Substitutions in a minibinder against a DUF86 domain-containing protein

The starting design is an 82-residue helical minibinder that lays its second helix along a DUF86 domain-containing protein from the unclassified Parcubacteria group.

Target sequence: MMRLAPLDRDKLRDLIEDIAAGRKELKTLTACPREEFIIDRHRYAETEHYFRRVLEGILTAATHILSRLPKETKDYAAVIKSLGDVGIVNPQFAQRNLGLAGYRNRLVHMYWEVSTGELYDTVREHLDDLNEFAEAFAKVIRDPQKFGIAE

Starting binder sequence: MIDLDDLSFEVFEFLQANKKYLSESDKERLFYILDRADFAMDKWEDSQHDEDMREYAAEAYDEAISLFRKVYRIIERILEEQ

Co-folded model of the target and the binder:
Amino acid sequence: MMRLAPLDRDKLRDLIEDIAAGRKELKTLTACPREEFIIDRHRYAETEHYFRRVLEGILTAATHILSRLPKETKDYAAVIKSLGDVGIVNPQFAQRNLGLAGYRNRLVHMYWEVSTGELYDTVREHLDDLNEFAEAFAKVIRDPQKFGIAE
Amino acid sequence: MIDLDDLSFEVFEFLQANKKYLSESDKERLFYILDRADFAMDKWEDSQHDEDMREYAAEAYDEAISLFRKVYRIIERILEEQ
């Protein structure tokens, strides 16, 4: 009978802080009207940087947690869905956010196909969702056994 | 032995250099494989220093290598058809 590895709490805490800090930057960077965002290449570059970093932080944290559970996943969309299946986030929240995996994939590998307006719209649409992921991961750290995770 | 970070970066550069030759169907196929490759690499990075996860990390490493190499070879074949 095999024991699952415990959480790396320091790693997960650092990822949560990075998600929260990046989300704060994204809120500031997209506070301007859409028309001002589209013409500001410096603001676009910073927004793309932080959004990619936040999305990767979310997926890395989720992967870390799920690897400590008897739950197999094939790709990042399945990782997000599994957060809902195991009760870390609400299942409808997970379903609503499946597209973030694909969006991260586009930003990393096909960034030339992401317009400035699309970036603005996507970031603003998801600001509350990014915070909800960070809060959910913080709950896992505070009480891992509630989710079936060894301490 | 191949460095997974170097392979990942090499594949990224190869994709960028050749993006104009990719059909929408090619992009869709490569996009799917890249997502799985990145995920496999993430699993390896998360586990590579944990003795309790040694077999898990080895499997993730092999999967990531295989998937990144697959992306590279698909792009090569597309270029050969030019």

Along that helix, binder F31 rests against target N105 and R106, and F39 fills a patch around target T63, Y76 and V79. Binder D38 forms a salt bridge with target R104, and D46 pairs with target K11 and R68. On one flank, the first helix meets target H109, Y111 and W112. On the other, binder M53 and Y56 lie against target S67. All structures and effects described here come from computation, not from experiment. Each trial modifies the parent sequence, meaning the best design so far.

Trial 1, Y to N at position 56, is predicted to be strongly unfavorable for binding. The tyrosine, on the third helix, leans against target S67, whereas asparagine finds no lasting contact. The small amide probably cannot reach the surface that the ring covers.

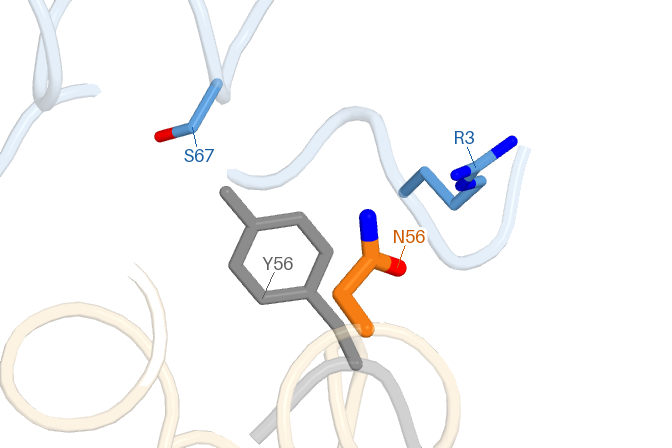
Y to N at position 56 near target R3 and S67, with the old side chain gray, the new one orange and target residues blue. The close-ups each come from a single predicted structure, whose polar contacts are dashed; some don't hold up in repeat predictions, and the text doesn't count them.

In trial 2, carrying L to N at position 15 and D to M at position 38, the binder is impaired in predicted binding. N15 trades contact with target H109 for a hydrogen bond to Y111. M38 touches target V108 but gives up the R104 salt bridge and the H109 hydrogen bond. Losing that charge pair is a plausible cost, though neither substitution is tested alone.

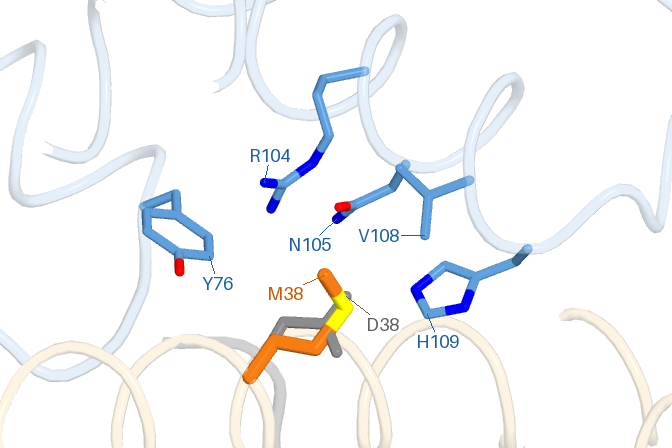
D to M at position 38, with target Y76, R104, V108 and H109.

In trial 3, the computed effect of D to I at position 50 is improved target engagement. Both side chains only graze target A5 and R68 from the loop after the second helix, so the contacts do not explain the gain. I50 enters the parent sequence.

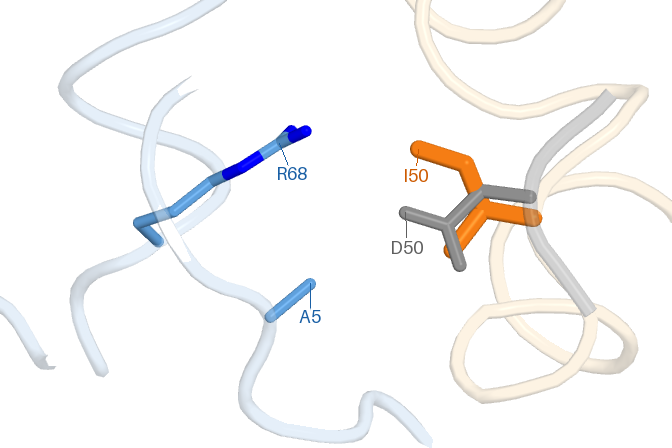
D to I at position 50, beside target A5 and R68.

Trial 4, D to E at position 46, is expected to be highly unfavorable. Glutamate keeps the salt bridge to target K11 and the hydrogen bond to H64, but loses the S67 hydrogen bond and exchanges the R68 salt bridge for a backbone hydrogen bond. Since the charge is unchanged, the extra methylene probably misplaces the carboxylate.

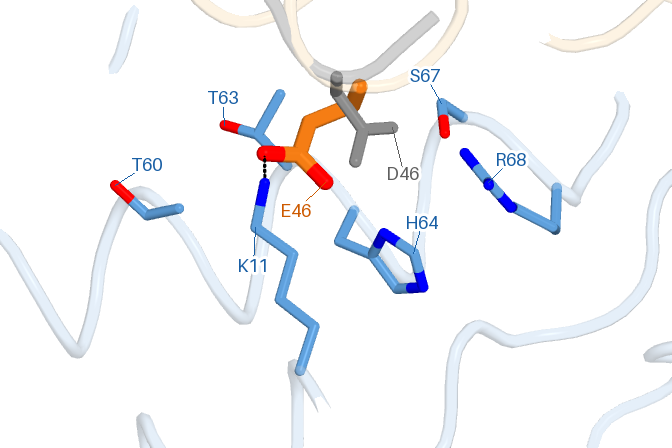
D to E at position 46, among target K11, H64, S67 and R68.

In trial 5, with E to R at position 55 and Y to W at position 56, modelled binding is severely impaired. In the parent sequence, E55 brushes target M1 and Y56 rests on target S67. The variant cannot be placed reliably on the target, so there are no new contacts to show whether the reversed charge or the larger ring is responsible.

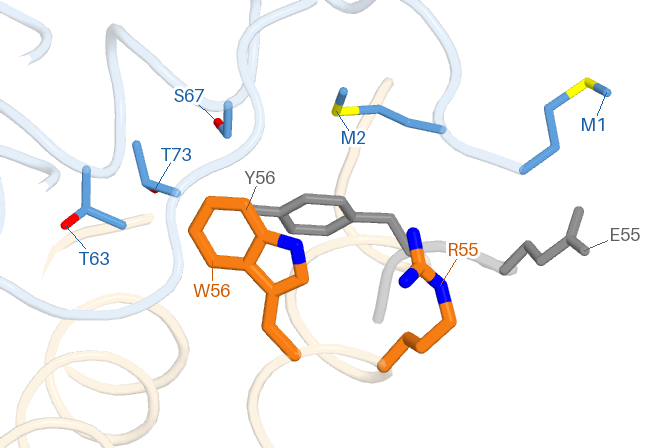
E to R at position 55 and Y to W at position 56, overlaid on the parent pose near target M1 and S67.

In trial 6, F to D at position 12 and M to F at position 53 together improve predicted engagement. F12 hardly reaches target V108 and H109, while D12 hydrogen bonds to H109. In the binder's loop, F53 keeps methionine's contacts with target A5 and R68 and extends to R3 and S67. Either the polar bond or the broad ring could account for the gain, and both are carried forward.

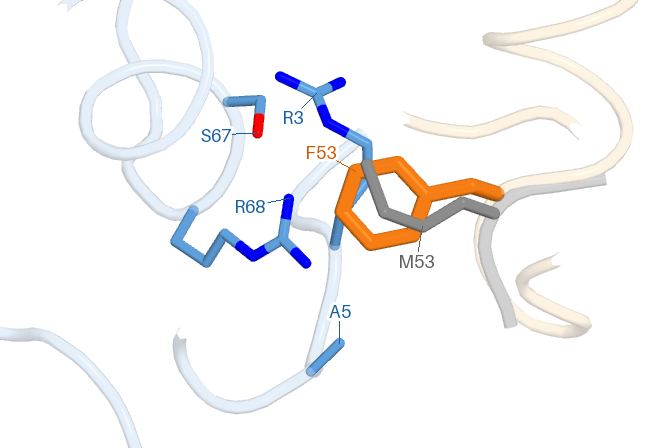
M to F at position 53, with target R3, A5, S67 and R68.

Trial 7, L to E at position 34 with D to E at position 46, is computed to be very unfavorable. E34 adds hydrogen bonds to target H109 and Y111, but binder L15 and Q16 lose their contacts with those residues. E46 has no salt bridge to target K11 or R68. Given trial 4, it may be enough to explain the drop.

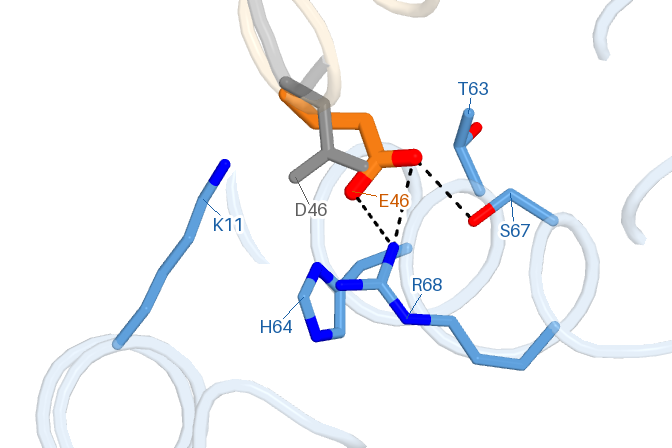
D to E at position 46, near target K11, H64 and R68.

In trial 8, carrying R to E at position 73, the binder is essentially unchanged in predicted binding. Neither side chain makes a persistent target contact from this third-helix site, which probably explains why reversing the charge matters so little. The parent sequence keeps R73.

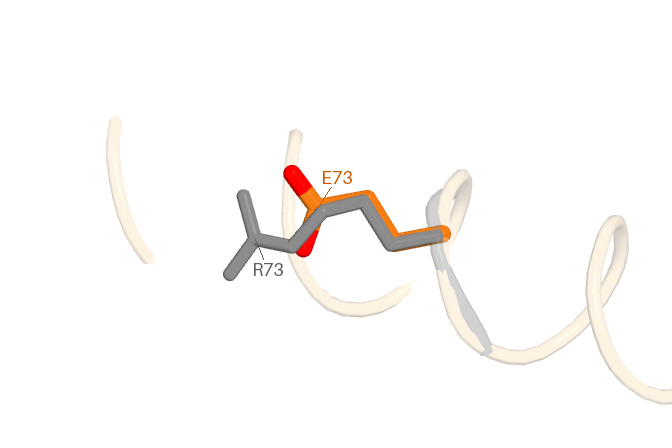
R to E at position 73, with no target residue close enough to draw.

In trial 9, the modelled effect of K to F at position 19 and F to D at position 53 is reduced engagement. F19 spreads from target W112 onto M110 and E113, while binder K27 loses packing there. D53 forms a salt bridge with target R3 but leaves A5, S67 and R68. A charge pair may be a poor exchange for the ring's coverage, although the two substitutions are not separated.

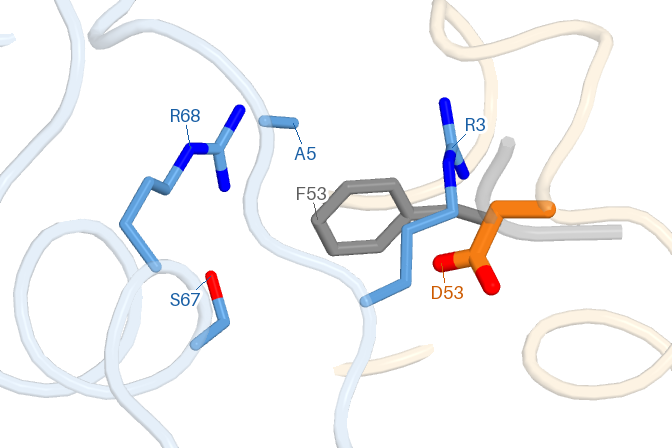
F to D at position 53, with target R3, A5, S67 and R68.

Trial 10, K to R at position 27 with D to H at position 52, is predicted to be strongly unfavorable. Like lysine, R27 lies against target M110 and forms a salt bridge with E113. H52 loses only a marginal approach to target R3 and L4. These small differences leave the large decline unexplained.

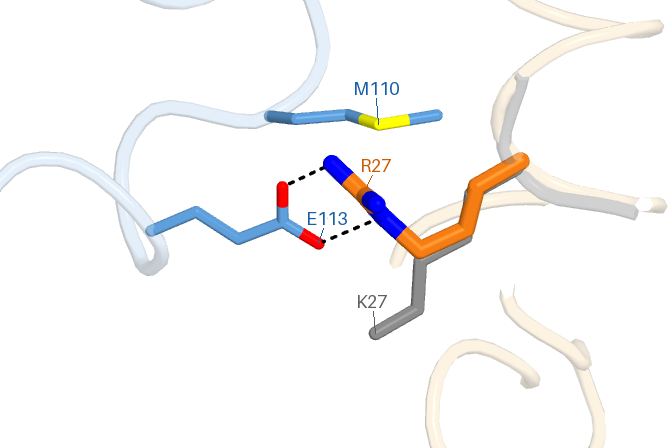
K to R at position 27, beside target M110 and E113.

In trial 11, with K to W at position 19, the binder is expected to bind about as well as the parent sequence. Tryptophan keeps the contact with target W112, adds M110 and hydrogen bonds to E113. However, binder L15 loses target H109 and binder K27 loses target M110, so gains and losses may cancel. K19 stays.

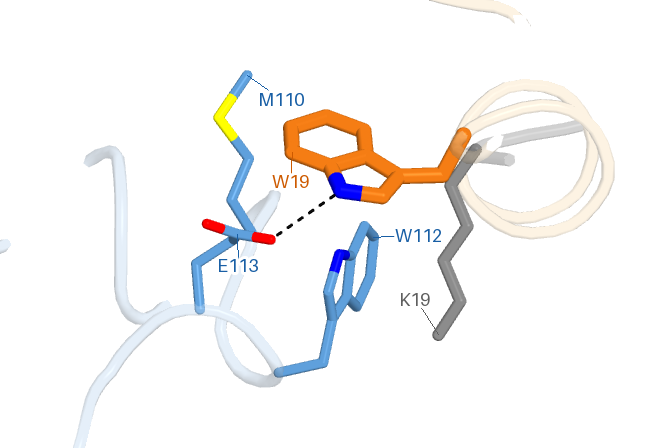
K to W at position 19, with target M110, W112 and E113.

In trial 12, D to N at position 38 and F to K at position 53 sharply reduce computed engagement. No dependable bound arrangement emerges. N38 lacks the charge that pairs with target R104, and K53 would bring a positive charge near target R3 and R68. Either could plausibly disrupt the interface.

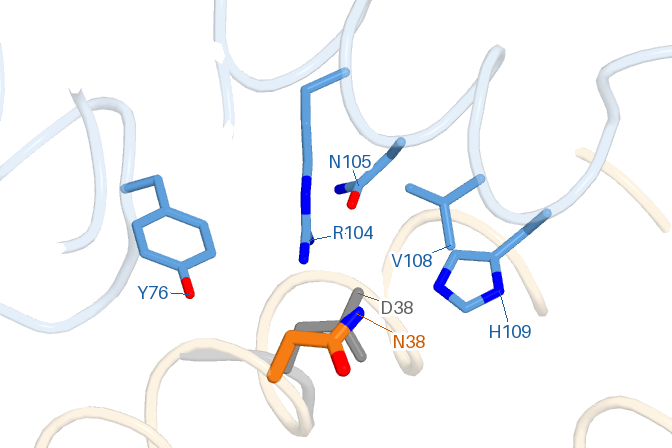
D to N at position 38, near target Y76, R104 and H109.

Trial 13, D to H at position 12 with F to I at position 39, is modelled as highly unfavorable. It replaces the acid that bonds to target H109 and the ring that covers target T63, Y76 and V79. Isoleucine branches close to the backbone and may fit that patch poorly, but the variant's placement is too uncertain to assign a cause.

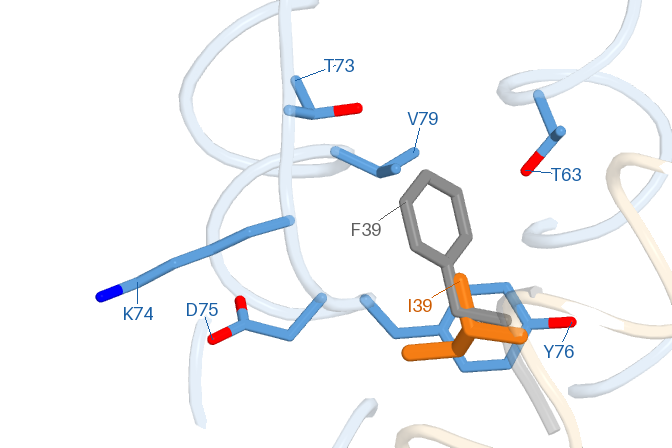
F to I at position 39, overlaid on the parent pose near target T63, Y76 and V79.

In trial 14, carrying F to Y at position 31 and D to E at position 35, the binder is impaired in predicted binding. Y31 gains a hydrogen bond to the backbone of target G102 but loses M110. E35 gives up its packing and hydrogen bond with target Y76 while remaining near the like-charged D75. The added bond apparently does not offset these losses.

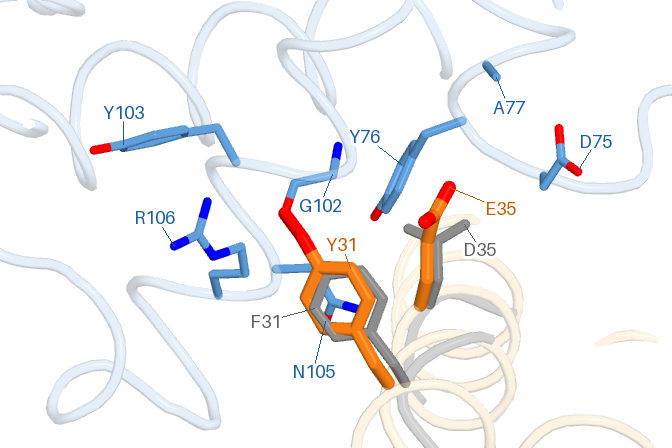
F to Y at position 31 and D to E at position 35, with target D75, Y76, G102 and N105.

In trial 15, the expected effect of D to N at position 46 is greatly reduced engagement. Asparagine still touches target H64 and hydrogen bonds to K11, but the salt bridges to K11 and R68 disappear, as does the H64 hydrogen bond. This substitution keeps size and removes charge, complementing trial 4. Together they suggest that the site needs both.

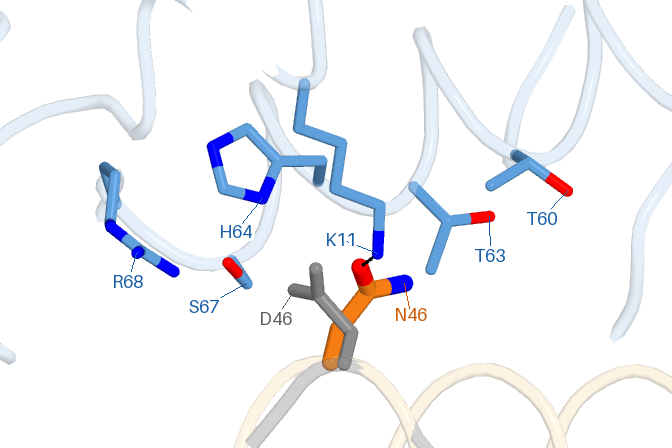
D to N at position 46, among target K11, H64, S67 and R68.

Trial 16, F to M at position 31 with F to L at position 39, is predicted to be favorable for binding. M31 leaves target G102 and reaches H109 while retaining N105, R106 and M110. L39 touches the same target residues as the ring did. Nearby, binder D38 gains a backbone hydrogen bond with target Y76, and binder K43 bonds to the backbone of target T73. Slimmer side chains may let the helix settle better, though their separate contributions are unknown. Both enter the parent sequence.

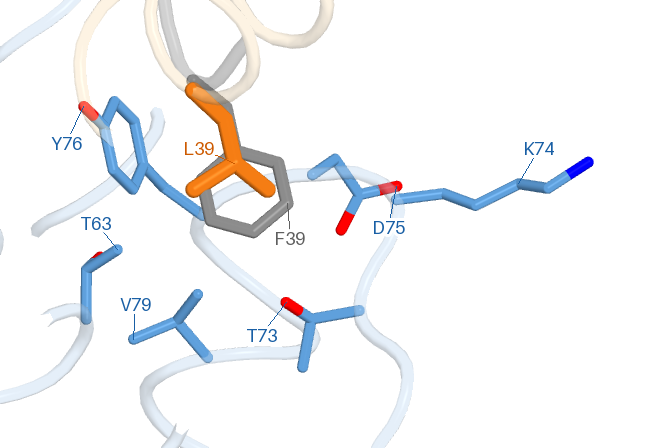
F to L at position 39, with target T63, T73, Y76 and V79.

In trial 17, with Q to K at position 16 and M to A at position 31, computed binding is about unchanged. K16 preserves glutamine's hydrogen bond to target Y111 and its contact with W112. A31 keeps the backbone hydrogen bond to target N105 but sheds methionine's packing, and the contacts do not show why this costs so little. Neither substitution is kept.

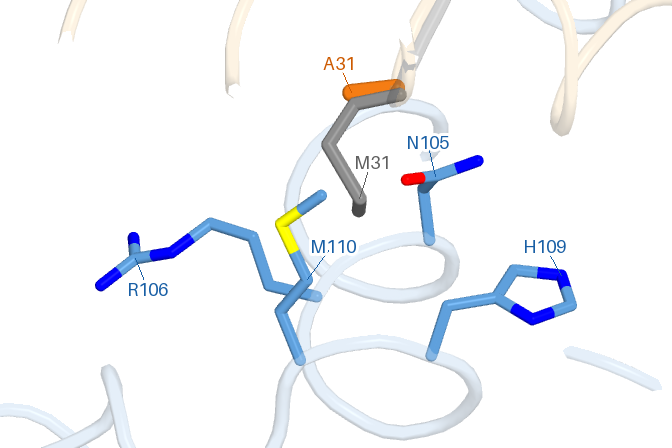
M to A at position 31, near target N105, R106, H109 and M110.

The best design is the one from trial 16, which carries D12, M31, L39, I50 and F53. It is predicted to bind far better than the starting design, and its interface is modelled with confidence.

Final binder sequence: MIDLDDLSFEVDEFLQANKKYLSESDKERLMYILDRADLAMDKWEDSQHIEDFREYAAEAYDEAISLFRKVYRIIERILEEQ

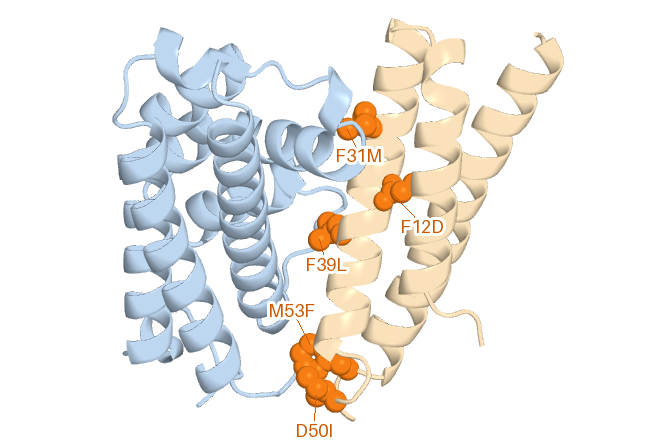
The final complex, with the target pale blue, the binder pale orange and side chains that differ from the start as orange spheres.

For this target, the predictions favor a helix that presents short acids to basic residues, with nonpolar contact between them. The clearest preference is aspartate at binder position 46, facing target K11, H64 and R68. Aspartate at 38, facing target R104, and leucine at 39, against target Y76 and V79, are also supported, although only by paired substitutions. On the flanks, the predictions favor tyrosine at 56 and phenylalanine at 53 near target S67, isoleucine at 50, and possibly aspartate at 12 as a partner for target H109. Binder positions 16, 19, 31 and 73 appear to allow some variation.

The changes to avoid are lengthening or neutralizing binder D46, shrinking Y56 to a small polar residue, and probably removing the charge at 38 or placing one at 53. Extra contacts bring no assured gain in predicted binding when existing ones are lost along the way.